# Designing an antibody against a Spirosoma DUF4296 protein

The target is a DUF4296 domain-containing protein from Spirosoma: MLLSGWLVAACTAPENKPPEHLLTQDQMASILIDVHLAEAKISRINLHSTDSANIVYKHLEGAIFKKNGVDTATYRKSYIFYSSHPADMEAIYKRVTEELKKKVDAHSPKTS

The starting antibody Fv, numbered sequentially along each chain: VH: EVQLVESGGGLVQPGGSLRLSCAASGYLFTLYPLNWVRQAPGKGLEWMGWIIPKFGYAIYADSVKGRFTFSLDTSKSTAYLQMNSLRAEDTAVYYCARQGPFGGFDYWGQGTLVTVSS VL: DIQMTQSPSSLSASVGDRVTITCKASQNIKKFLAWYQQKPGKAPKALIYSASKLQSGVPYRFSGSGSGTDFTLTISSLQPEDFATYYCQQYYSAPLTFGQGTKVEIK

Predicted complex (target, then binder):
Amino acid sequence: MLLSGWLVAACTAPENKPPEHLLTQDQMASILIDVHLAEAKISRINLHSTDSANIVYKHLEGAIFKKNGVDTATYRKSYIFYSSHPADMEAIYKRVTEELKKKVDAHSPKTS
Amino acid sequence: EVQLVESGGGLVQPGGSLRLSCAASGYLFTLYPLNWVRQAPGKGLEWMGWIIPKFGYAIYADSVKGRFTFSLDTSKSTAYLQMNSLRAEDTAVYYCARQGPFGGFDYWGQGTLVTVSS
Amino acid sequence: DIQMTQSPSSLSASVGDRVTITCKASQNIKKFLAWYQQKPGKAPKALIYSASKLQSGVPYRFSGSGSGTDFTLTISSLQPEDFATYYCQQYYSAPLTFGQGTKVEIK
């Protein structure tokens, strides 16, 4: 019981008002690039369980937030806001996808 | 390798309660929003709401607000749907579905049937 | 709330036919529209996101087009495995809503 990650979802309305320190689209993209790079690293590691992968990711996430100079509360508010605004999130993920593709191409040069 | 598996469906009387599970595997559970969708027999799809697993932030459709609650156990990569005060019109197959990075639901579970009948 | 209206509700077509299904939104949803395929007794399967982007592993005979309020799913040459019900779905704003479905039957 004490070791479970139980979360009880609050009954809330969609976020319509930007939070006070809303991360910019570029800041969100930089964080999400690092998040998805961490996801890719974990998928390449032969972990024995889904629980182990989650623990490793949580550790990597701490480093990602520190690198990007963001606290969890600011990221939470910004992520929820952008998740409710698909045009903004599409713009963010367009950049994320472009940067991830560049990093994959840099490590796997084209043969032709 | 992304898989979502619903469980916990069954027969329940009107006014009863039931808890459904959605077990996720093959991806980092907290990175993607999760949606609940139901389909009454012979009918179309009805969105019931979504939850952001990392933060437990949820939005509910009006048809289920107040009666249904989303919850999570992130250590098990599992989402739960608590259904209370069940009615005959809640009879449906219940799906969980992952929201992809560009929107849309890129992976769905197989569904679990809930029948609300005397 | 954004209402999604599909037409036709059902259709019969022969293998090799070009099939067109339309979806109309009650408000401008830009390109935030997805298409799903559902075979009897099975879960829906993602076909199209962002109105026109093919999901990974989906055959090229499927295509989507449109923006704003009017959207189209096209199957360029119907195959026997395409017998299914097709749903459009907007994800522009909550509540997320689906069209009522279009059942495609093989003649």
């Amino acid at each position: 019981m004490l070791l479970s990650g139980w979360l009880v979802a609050a009954c809330t309305a969609p976020e319509n008002k930007p939070p006070e320190h809303l991360l910019t689209q570029d800041q969100m993209a930089s964080i999400l690039i690092d998040v998805h790079l961490a996801e890719a690293k974990i998928s390449r590691i032969n972990l024995h369980s889904t629980d182990s992968a989650n623990i490793v990711y949580k550790h990597l996430e701490g480093a990602i937030f520190k690198k990007n100079g963001v606290d969890t509360a600011t990221y939470r508010k910004s992520y929820i806001f952008y998740s409710s605004h698909p045009a903004d999130m599409e713009a963010i993920y367009k950049r994320v996808t472009e940067e991830l593709k560049k990093k994959v191409d840099a490590h796997s040069p084209k043969t032709s | 390798e992304v898989q979502l598996v619903e469980s916990g469906g069954g027969l329940v009387q009107p006014g009863g309660s039931l808890r459904l599970s959605c077990a996720a595997s093959g991806y980092l559970f907290t990175l993607y929003p999760l949606n609940w969708v139901r389909q009454a027999p012979g009918k179309g799809l009805e969105w019931m709401g979504w939850i952001i697993p990392k933060f437990g932030y949820a939005i509910y459709a009006d048809s289920v607000k107040g009666r249904f609650t989303f919850s999570l156990d992130t250590s098990k990569s599992t989402a739960y749907l608590q259904m209370n005060s069940l009615r005959a019109e809640d009879t449906a197959v219940y799906y969980c579905a992952r929201q992809g990075p560009f929107g849309g639901f890129d992976y769905w579970g197989q569904g679990t049937l809930v029948t609300v009948s005397s | 709330d954004i209402q999604m209206t599909q037409s036709p509700s059902s259709l019969s077509a022969s293998v090799g036919d070009r099939v067109t299904i339309t979806c109309k939104a009650s408000q401008n949803i830009k390109k935030f529209l997805a298409w799903y395929q559902q075979k009897p007794g099975k879960a829906p399967k993602a076909l199209i996101y962002s109105a026109s982007k093919l999901q990974s592993g989906v055959p090229y005979r499927f295509s989507g087009s449109g923006s704003g309020t009017d959207f189209t799913l096209t199957i360029s040459s119907l195959q026997p495995e395409d017998f299914a019900t097709y749903y459009c779905q907007q994800y522009y704003s909550a509540p997320l809503t689906f069209g009522q479905g279009t059942k495609v039957e093989i003649k």

All structures and outcomes here are computed rather than measured, so read every effect on binding as a prediction.

## 1. What do heavy Tyr57→Met and light Tyr91→Leu do?

They are predicted to weaken binding greatly, so the starting design stays. Heavy Tyr57, in CDR-H2, rests against target Ile80, while light Tyr91, in CDR-L3, grazes target Pro86. Both replacements remove an aromatic ring, but the variant has no reliable modelled placement to show which matters.

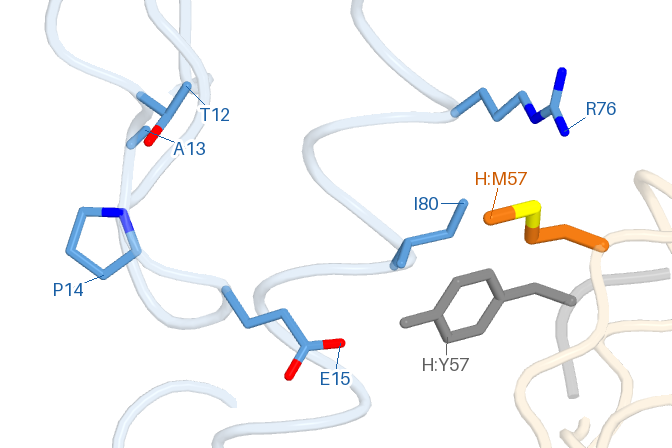
Heavy Tyr57→Met near target Pro14, Glu15, Arg76 and Ile80, with the old side chain gray, the new one orange and target residues blue. Here and below, any dashes link polar atoms that lie close in one sampled model; the text goes by what most predictions agree on, which may be fewer bonds.

## 2. How do heavy Leu28→Asn and Pro101→Ala fare?

The pair comes out behind in the prediction. In CDR-H1, Leu28 lies against target Glu39, Ala53 and Tyr57, whereas polar Asn keeps only Glu39. Ala101, in CDR-H3, still meets target Tyr93. The antibody shifts, gaining some contacts but losing the hydrogen bond from heavy Tyr32 to target Glu39. Poorer CDR-H1 packing is a plausible cause.

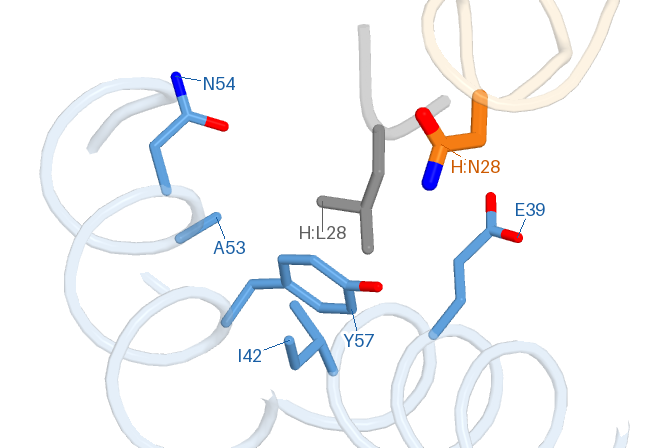
Heavy Leu28→Asn beside target Glu39, Ile42, Ala53 and Tyr57.

## 3. What does light Ala94→His change?

It brings a predicted gain and becomes the best design so far. Alanine at this CDR-L3 position makes no lasting contact, while the larger histidine just reaches target Ser84. So faint a touch explains little, and an accompanying shift in the antibody's placement may contribute.

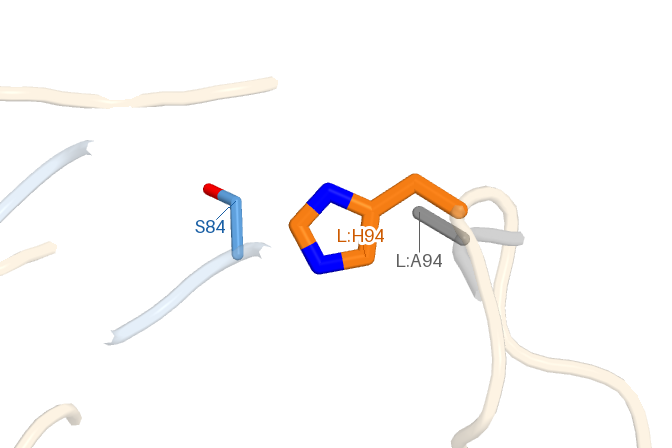
Light Ala94→His beside target Ser84.

## 4. What happens with heavy Leu31→Trp?

The predicted loss is large. Leu31, in CDR-H1, nestles against target Val35, Glu39 and Tyr57. Tryptophan keeps Val35 but trades the others for target Glu61 and Ile64, hydrogen bonding to Glu61 as the antibody shifts. The bulky ring probably cannot fit where leucine sits, and the new bond does not appear to compensate.

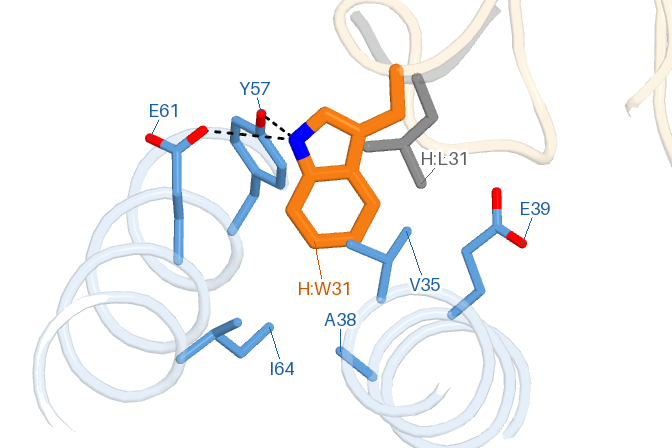
Heavy Leu31→Trp among target Val35, Glu39, Tyr57, Glu61 and Ile64.

## 5. What is the effect of heavy Tyr57→Ser?

This variant is far less likely to bind, by the model. Serine still contacts target Ile80, but the antibody moves and heavy framework Ser77 loses its hydrogen bond to target Asn54. Tyrosine's broad ring may hold the antibody in position in a way a small side chain cannot.

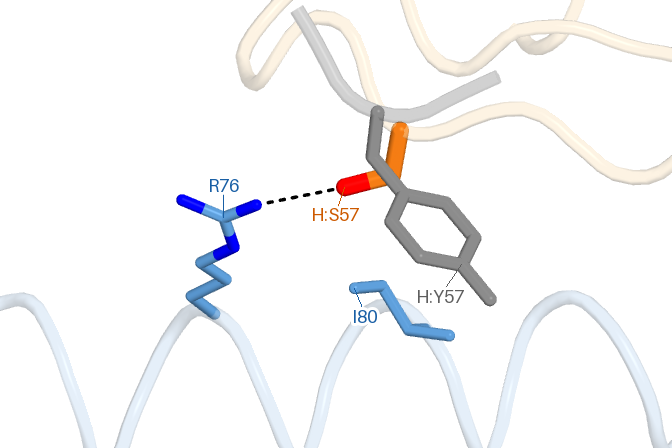
Heavy Tyr57→Ser near target Arg76 and Ile80.

## 6. What comes of heavy Gln99→Ser with light Tyr92→Arg?

Predicted binding is essentially unchanged, and neither replacement is kept. Serine gives up the glancing contact that Gln99, in CDR-H3, makes with target Ser83. In CDR-L3, arginine brushes target Pro86 much as tyrosine does. Both positions seem peripheral.

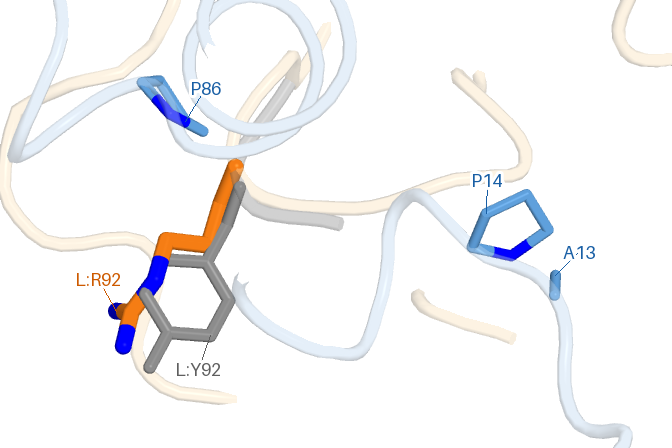
Light Tyr92→Arg with target Ala13, Pro14 and Pro86.

## 7. Where do heavy Leu28→Ser and Lys54→Pro lead?

They lead to a large predicted loss, with no dependable bound arrangement. Serine removes the hydrophobic side chain lying against target Glu39, Ile42, Ala53 and Tyr57. Proline removes the CDR-H2 charge that pairs with target Glu61 and also constrains the backbone. Either could be responsible.

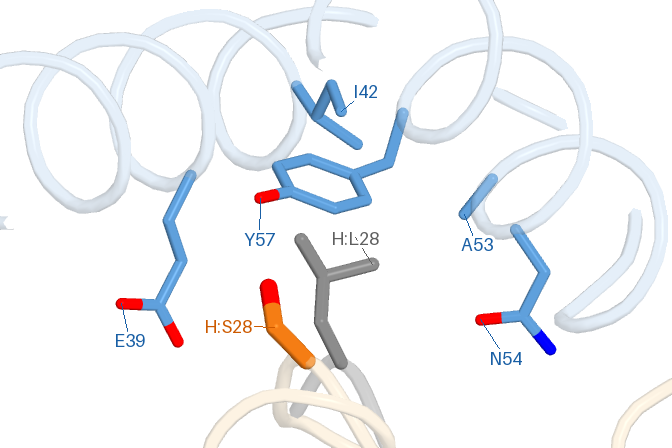
Heavy Leu28→Ser, overlaid on the earlier design's pose, near target Glu39, Ile42, Ala53 and Tyr57.

## 8. What about heavy Tyr32→Leu with light Gln27→Asp?

The combination is predicted to impair binding. Heavy Tyr32, in CDR-H1, leans on target His36 and Glu39 and hydrogen bonds to the latter. Leucine has no hydroxyl and only skims target Tyr79 and Tyr93, while neighbouring heavy Leu31 slips off target Val35 and Glu39. Light position 27, in CDR-L1, makes no stable contact either way, so the heavy replacement is the likelier cause.

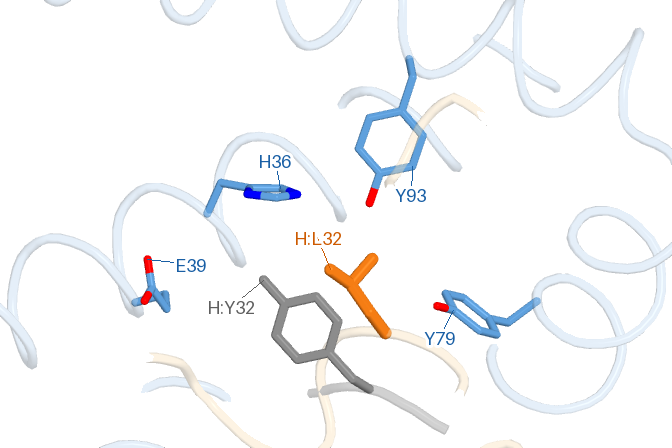
Heavy Tyr32→Leu among target His36, Glu39, Tyr79 and Tyr93.

## 9. How do heavy Ile52→Asp and Tyr57→His compare?

They come out far behind the best design so far in the prediction. Ile52, in CDR-H2, covers target Tyr79 and Ile80, but aspartate keeps only Tyr79. His57 still meets target Ile80, while a backbone hydrogen bond between heavy Leu31 and target Tyr79 disappears. A charge against this hydrophobic patch is probably costly, though losing heavy Tyr57 could suffice.

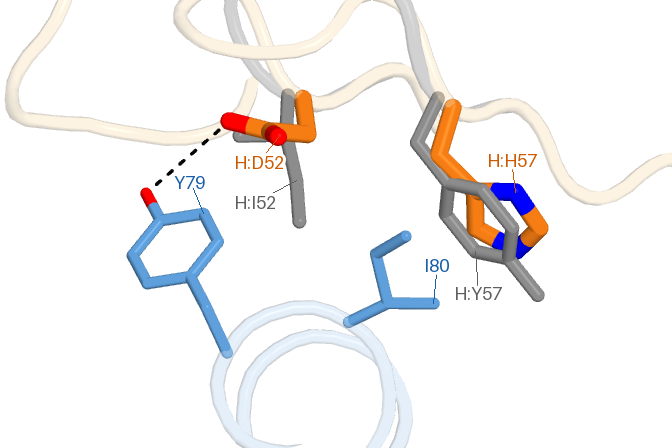
Heavy Ile52→Asp and Tyr57→His by target Tyr79 and Ile80, with the old antibody overlaid on the new pose.

## 10. What follows from heavy Leu28→Ile and Lys54→Arg?

Together they are predicted to strengthen binding, and both join light His94 in the best design so far. Ile28 lets go of target Ala53 but holds Glu39, Ile42 and Tyr57. Arg54 preserves the salt bridge to target Glu61 and adds packing against it, despite approaching positively charged target Lys58. That fuller contact may help, but neither replacement is tested alone.

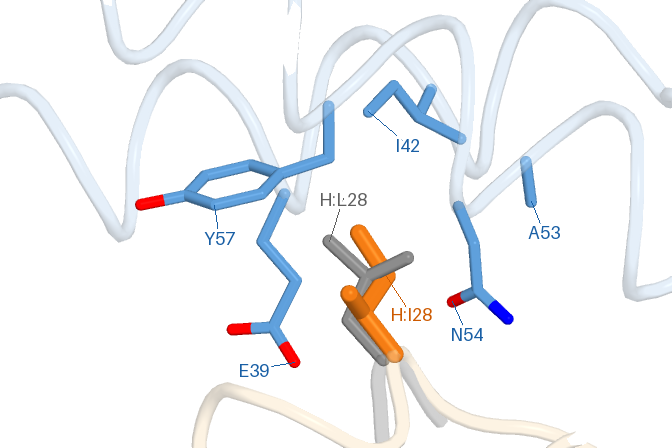
Heavy Leu28→Ile beside target Glu39, Ile42, Ala53 and Tyr57.

## 11. What do heavy Phe55→Ser and Tyr57→Pro do?

Predicted binding falls sharply. Phe55, in CDR-H2, sits against target Tyr75, Arg76 and Tyr79, whereas serine hardly reaches Arg76. Proline retains only a trace of tyrosine's contact with target Ile80, and heavy Arg54 now lies near the like charge of target Arg76. Stripping both rings probably removes much of this loop's grip.

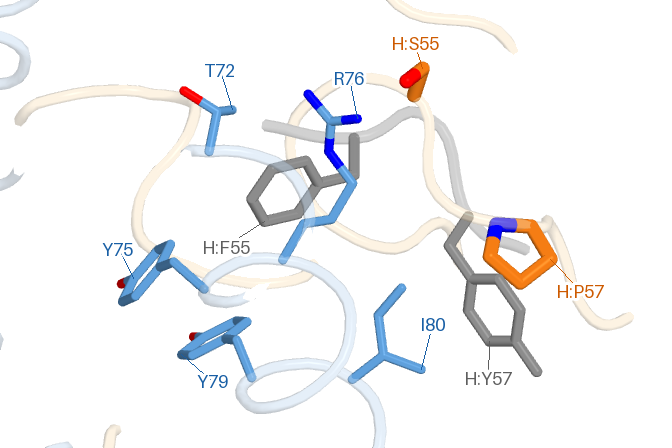
Heavy Phe55→Ser and Tyr57→Pro facing target Tyr75, Arg76, Tyr79 and Ile80.

## 12. What happens with light Tyr92→Ile?

The prediction stays level, and tyrosine is retained. Tyrosine grazes target Pro86, and isoleucine grazes both Pro86 and Ser84. As with arginine earlier, this edge position appears to accept quite different chemistry.

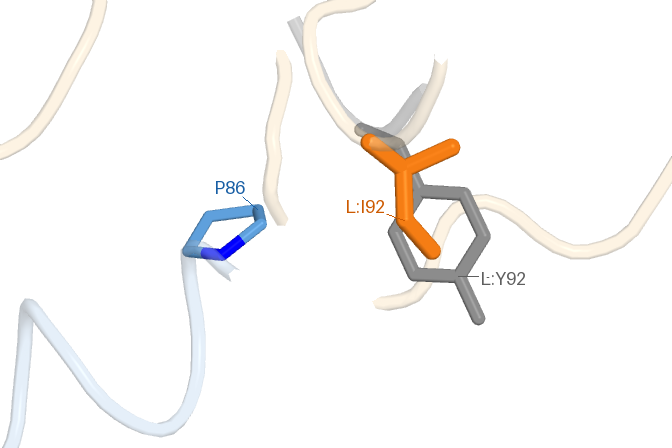
Light Tyr92→Ile beside target Pro86.

## 13. How do heavy Trp50→Asn and Ile52→Lys fare?

They are predicted to impair binding severely, and no convincing complex emerges. In CDR-H2, Trp50 ordinarily rests on target Ser83, and Ile52 on target Tyr79 and Ile80. Lysine, like aspartate, may be too polar for position 52, although neither charge is tried by itself.

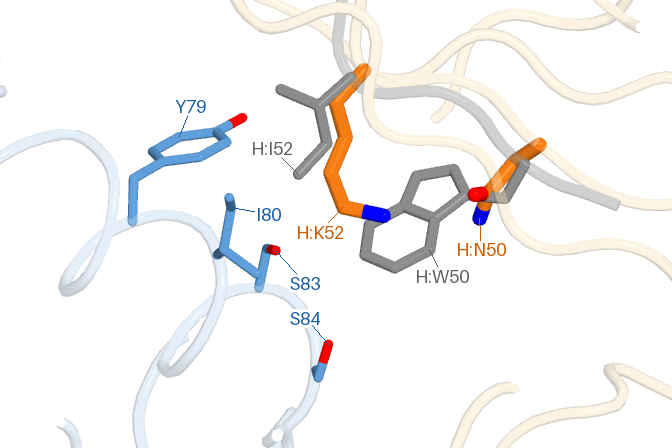
Heavy Trp50→Asn and Ile52→Lys near target Tyr79, Ile80, Ser83 and Ser84.

## 14. What comes of heavy Phe55→Tyr with light Tyr92→Leu?

The result is a predicted loss, which the contacts do not explain. Heavy Tyr55 keeps phenylalanine's partners and adds target Ile80, light Leu92 still brushes target Pro86, and light Ser50 gains a hydrogen bond to target Glu90. Since light position 92 tolerates other replacements, the added hydroxyl at heavy 55 is a tentative suspect.

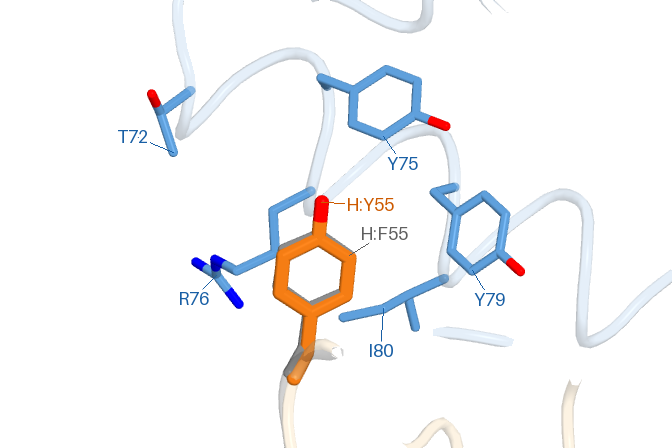
Heavy Phe55→Tyr among target Tyr75, Arg76, Tyr79 and Ile80.

## 15. What about heavy Leu31→Phe and Tyr57→Leu?

By the model, this variant is much less likely to bind, and its placement is too uncertain to interpret. It puts a ring where Leu31 fits against target Val35, Glu39 and Tyr57, and removes the ring resting on target Ile80. Earlier single replacements suggest that both positions are sensitive.

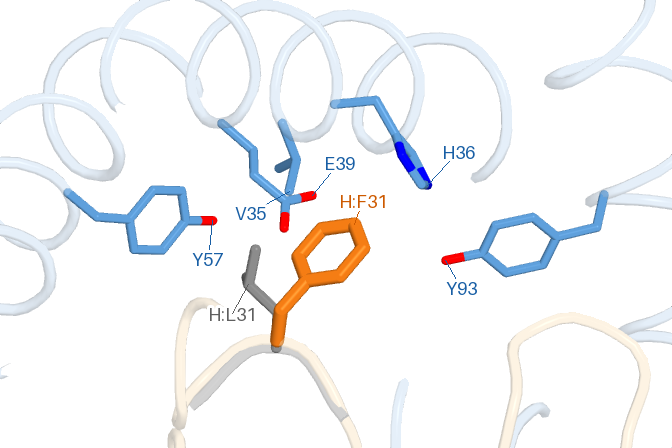
Heavy Leu31→Phe near target Val35, His36, Glu39 and Tyr57.

## 16. What do heavy Tyr32→His and light Phe32→His change?

They are predicted to weaken binding. Heavy His32 keeps the hydrogen bond to target Glu39 but loses tyrosine's packing against His36 and Glu39. Light His32, in CDR-L1, stays on target Ala87 and Glu90 but leaves Pro86. It hydrogen bonds to Glu90, while light Lys31 loses its salt bridge to that residue. Hydrogen bonds seem not to make up for what is lost.

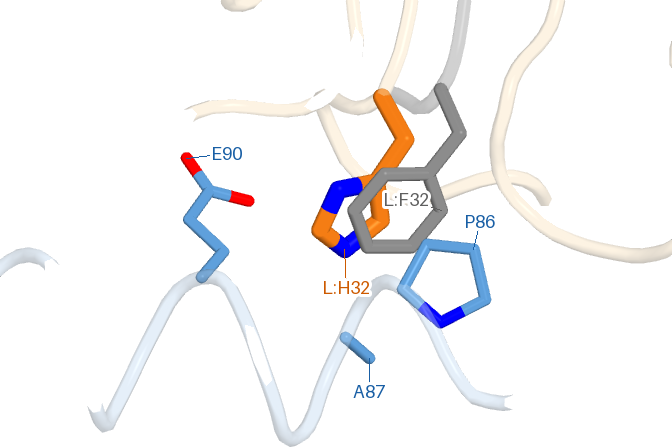
Light Phe32→His beside target Pro86, Ala87 and Glu90.

## 17. Where do heavy Thr30→Tyr and Leu31→Tyr lead?

This CDR-H1 pair lands far behind in the prediction. Tyr30 settles against target Tyr57, which threonine only skims, but Tyr31 loses that partner while keeping target Val35 and Glu39. The result again suggests that heavy position 31 suits aromatic rings poorly, though Tyr30 may contribute.

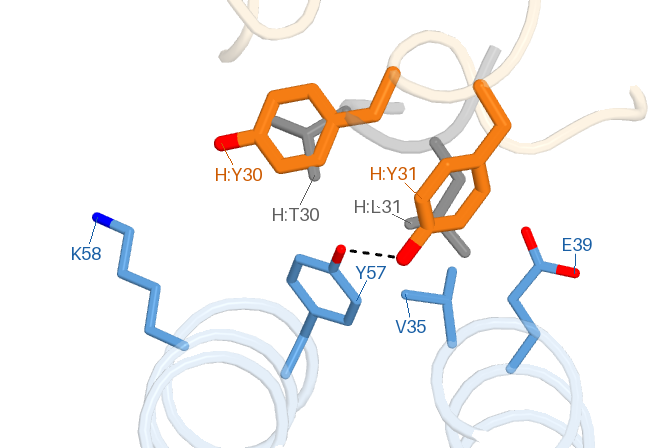
Heavy Thr30→Tyr and Leu31→Tyr with target Val35, Glu39, Tyr57 and Lys58.

## 18. What is the effect of heavy Pro33→Ile and Pro101→Asn?

They are predicted to improve binding, and both are kept. In CDR-H1, Ile33 retains a faint contact with target Tyr79 and adds another with Ser83, while Asn101 stays against target Tyr93. Elsewhere, heavy Tyr57 gains packing with target Pro14 and Glu15 and a hydrogen bond to Glu15, and heavy Trp50 leaves target Ser83. Removing prolines may let the loops settle differently, but the credit cannot be divided.

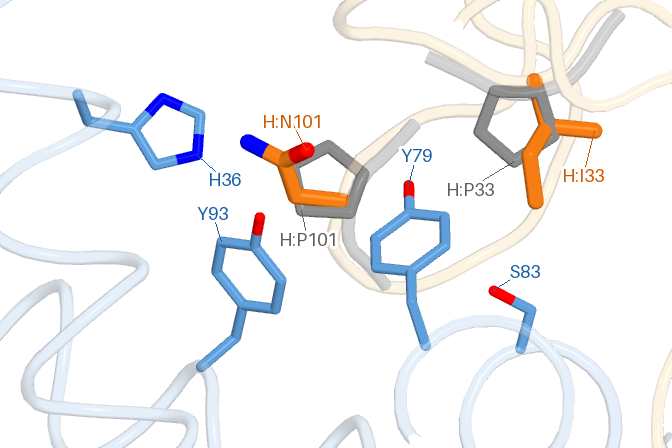
Heavy Pro33→Ile and Pro101→Asn near target His36, Tyr79, Ser83 and Tyr93.

## What does this target want from a binder?

The best design overall carries light Ala94→His and heavy Leu28→Ile, Pro33→Ile, Lys54→Arg and Pro101→Asn. It comes out far ahead of the start in the prediction, with a confidently modelled interface.

Its sequence: VH: EVQLVESGGGLVQPGGSLRLSCAASGYIFTLYILNWVRQAPGKGLEWMGWIIPRFGYAIYADSVKGRFTFSLDTSKSTAYLQMNSLRAEDTAVYYCARQGNFGGFDYWGQGTLVTVSS VL: DIQMTQSPSSLSASVGDRVTITCKASQNIKKFLAWYQQKPGKAPKALIYSASKLQSGVPYRFSGSGSGTDFTLTISSLQPEDFATYYCQQYYSHPLTFGQGTKVEIK

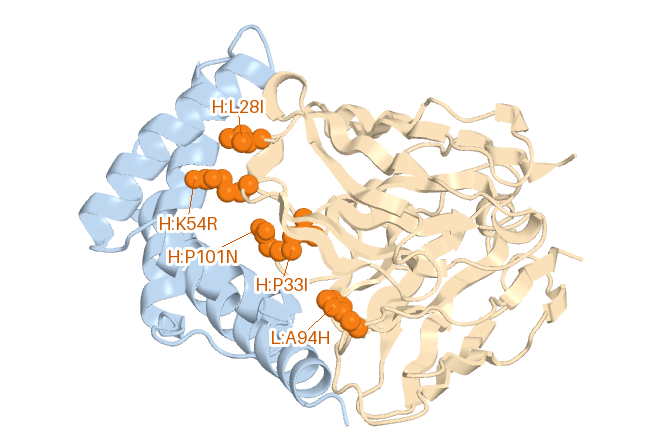
The whole final complex, with the target pale blue, the antibody pale orange and side chains that differ from the start as orange spheres.

The predictions favor an interface carried largely by CDR-H1 and CDR-H2. In CDR-H1, that means branched hydrophobic side chains, Ile at heavy 28 and Leu at heavy 31, against the surface formed by target Val35, Glu39, Ile42 and Tyr57. Beside them, heavy Tyr32 supplies both packing and a hydrogen bond to target Glu39.

In CDR-H2, they favor heavy Ile52, Phe55 and Tyr57 over the patch of target Tyr75, Arg76, Tyr79 and Ile80, with a positive side chain at heavy 54 to pair with target Glu61. Heavy Phe102 and light Phe32 add aromatic contacts between target Pro86 and Thr97, and light Lys31 pairs with target Glu90, though Phe102 and Lys31 are never varied. Light His94 is favored on its own and heavy Ile33 and Asn101 as a pair, while light 92 looks permissive.

The predictions argue against aromatic bulk at heavy 31 and against replacing heavy Tyr57. With less certainty, because the evidence comes from paired replacements, they also disfavor small polar residues at heavy 28, a charge at heavy 52, and replacing heavy Tyr32, heavy Phe55 or light Phe32. At these core positions, preserving a side chain's shape and character appears to matter more than adding contacts.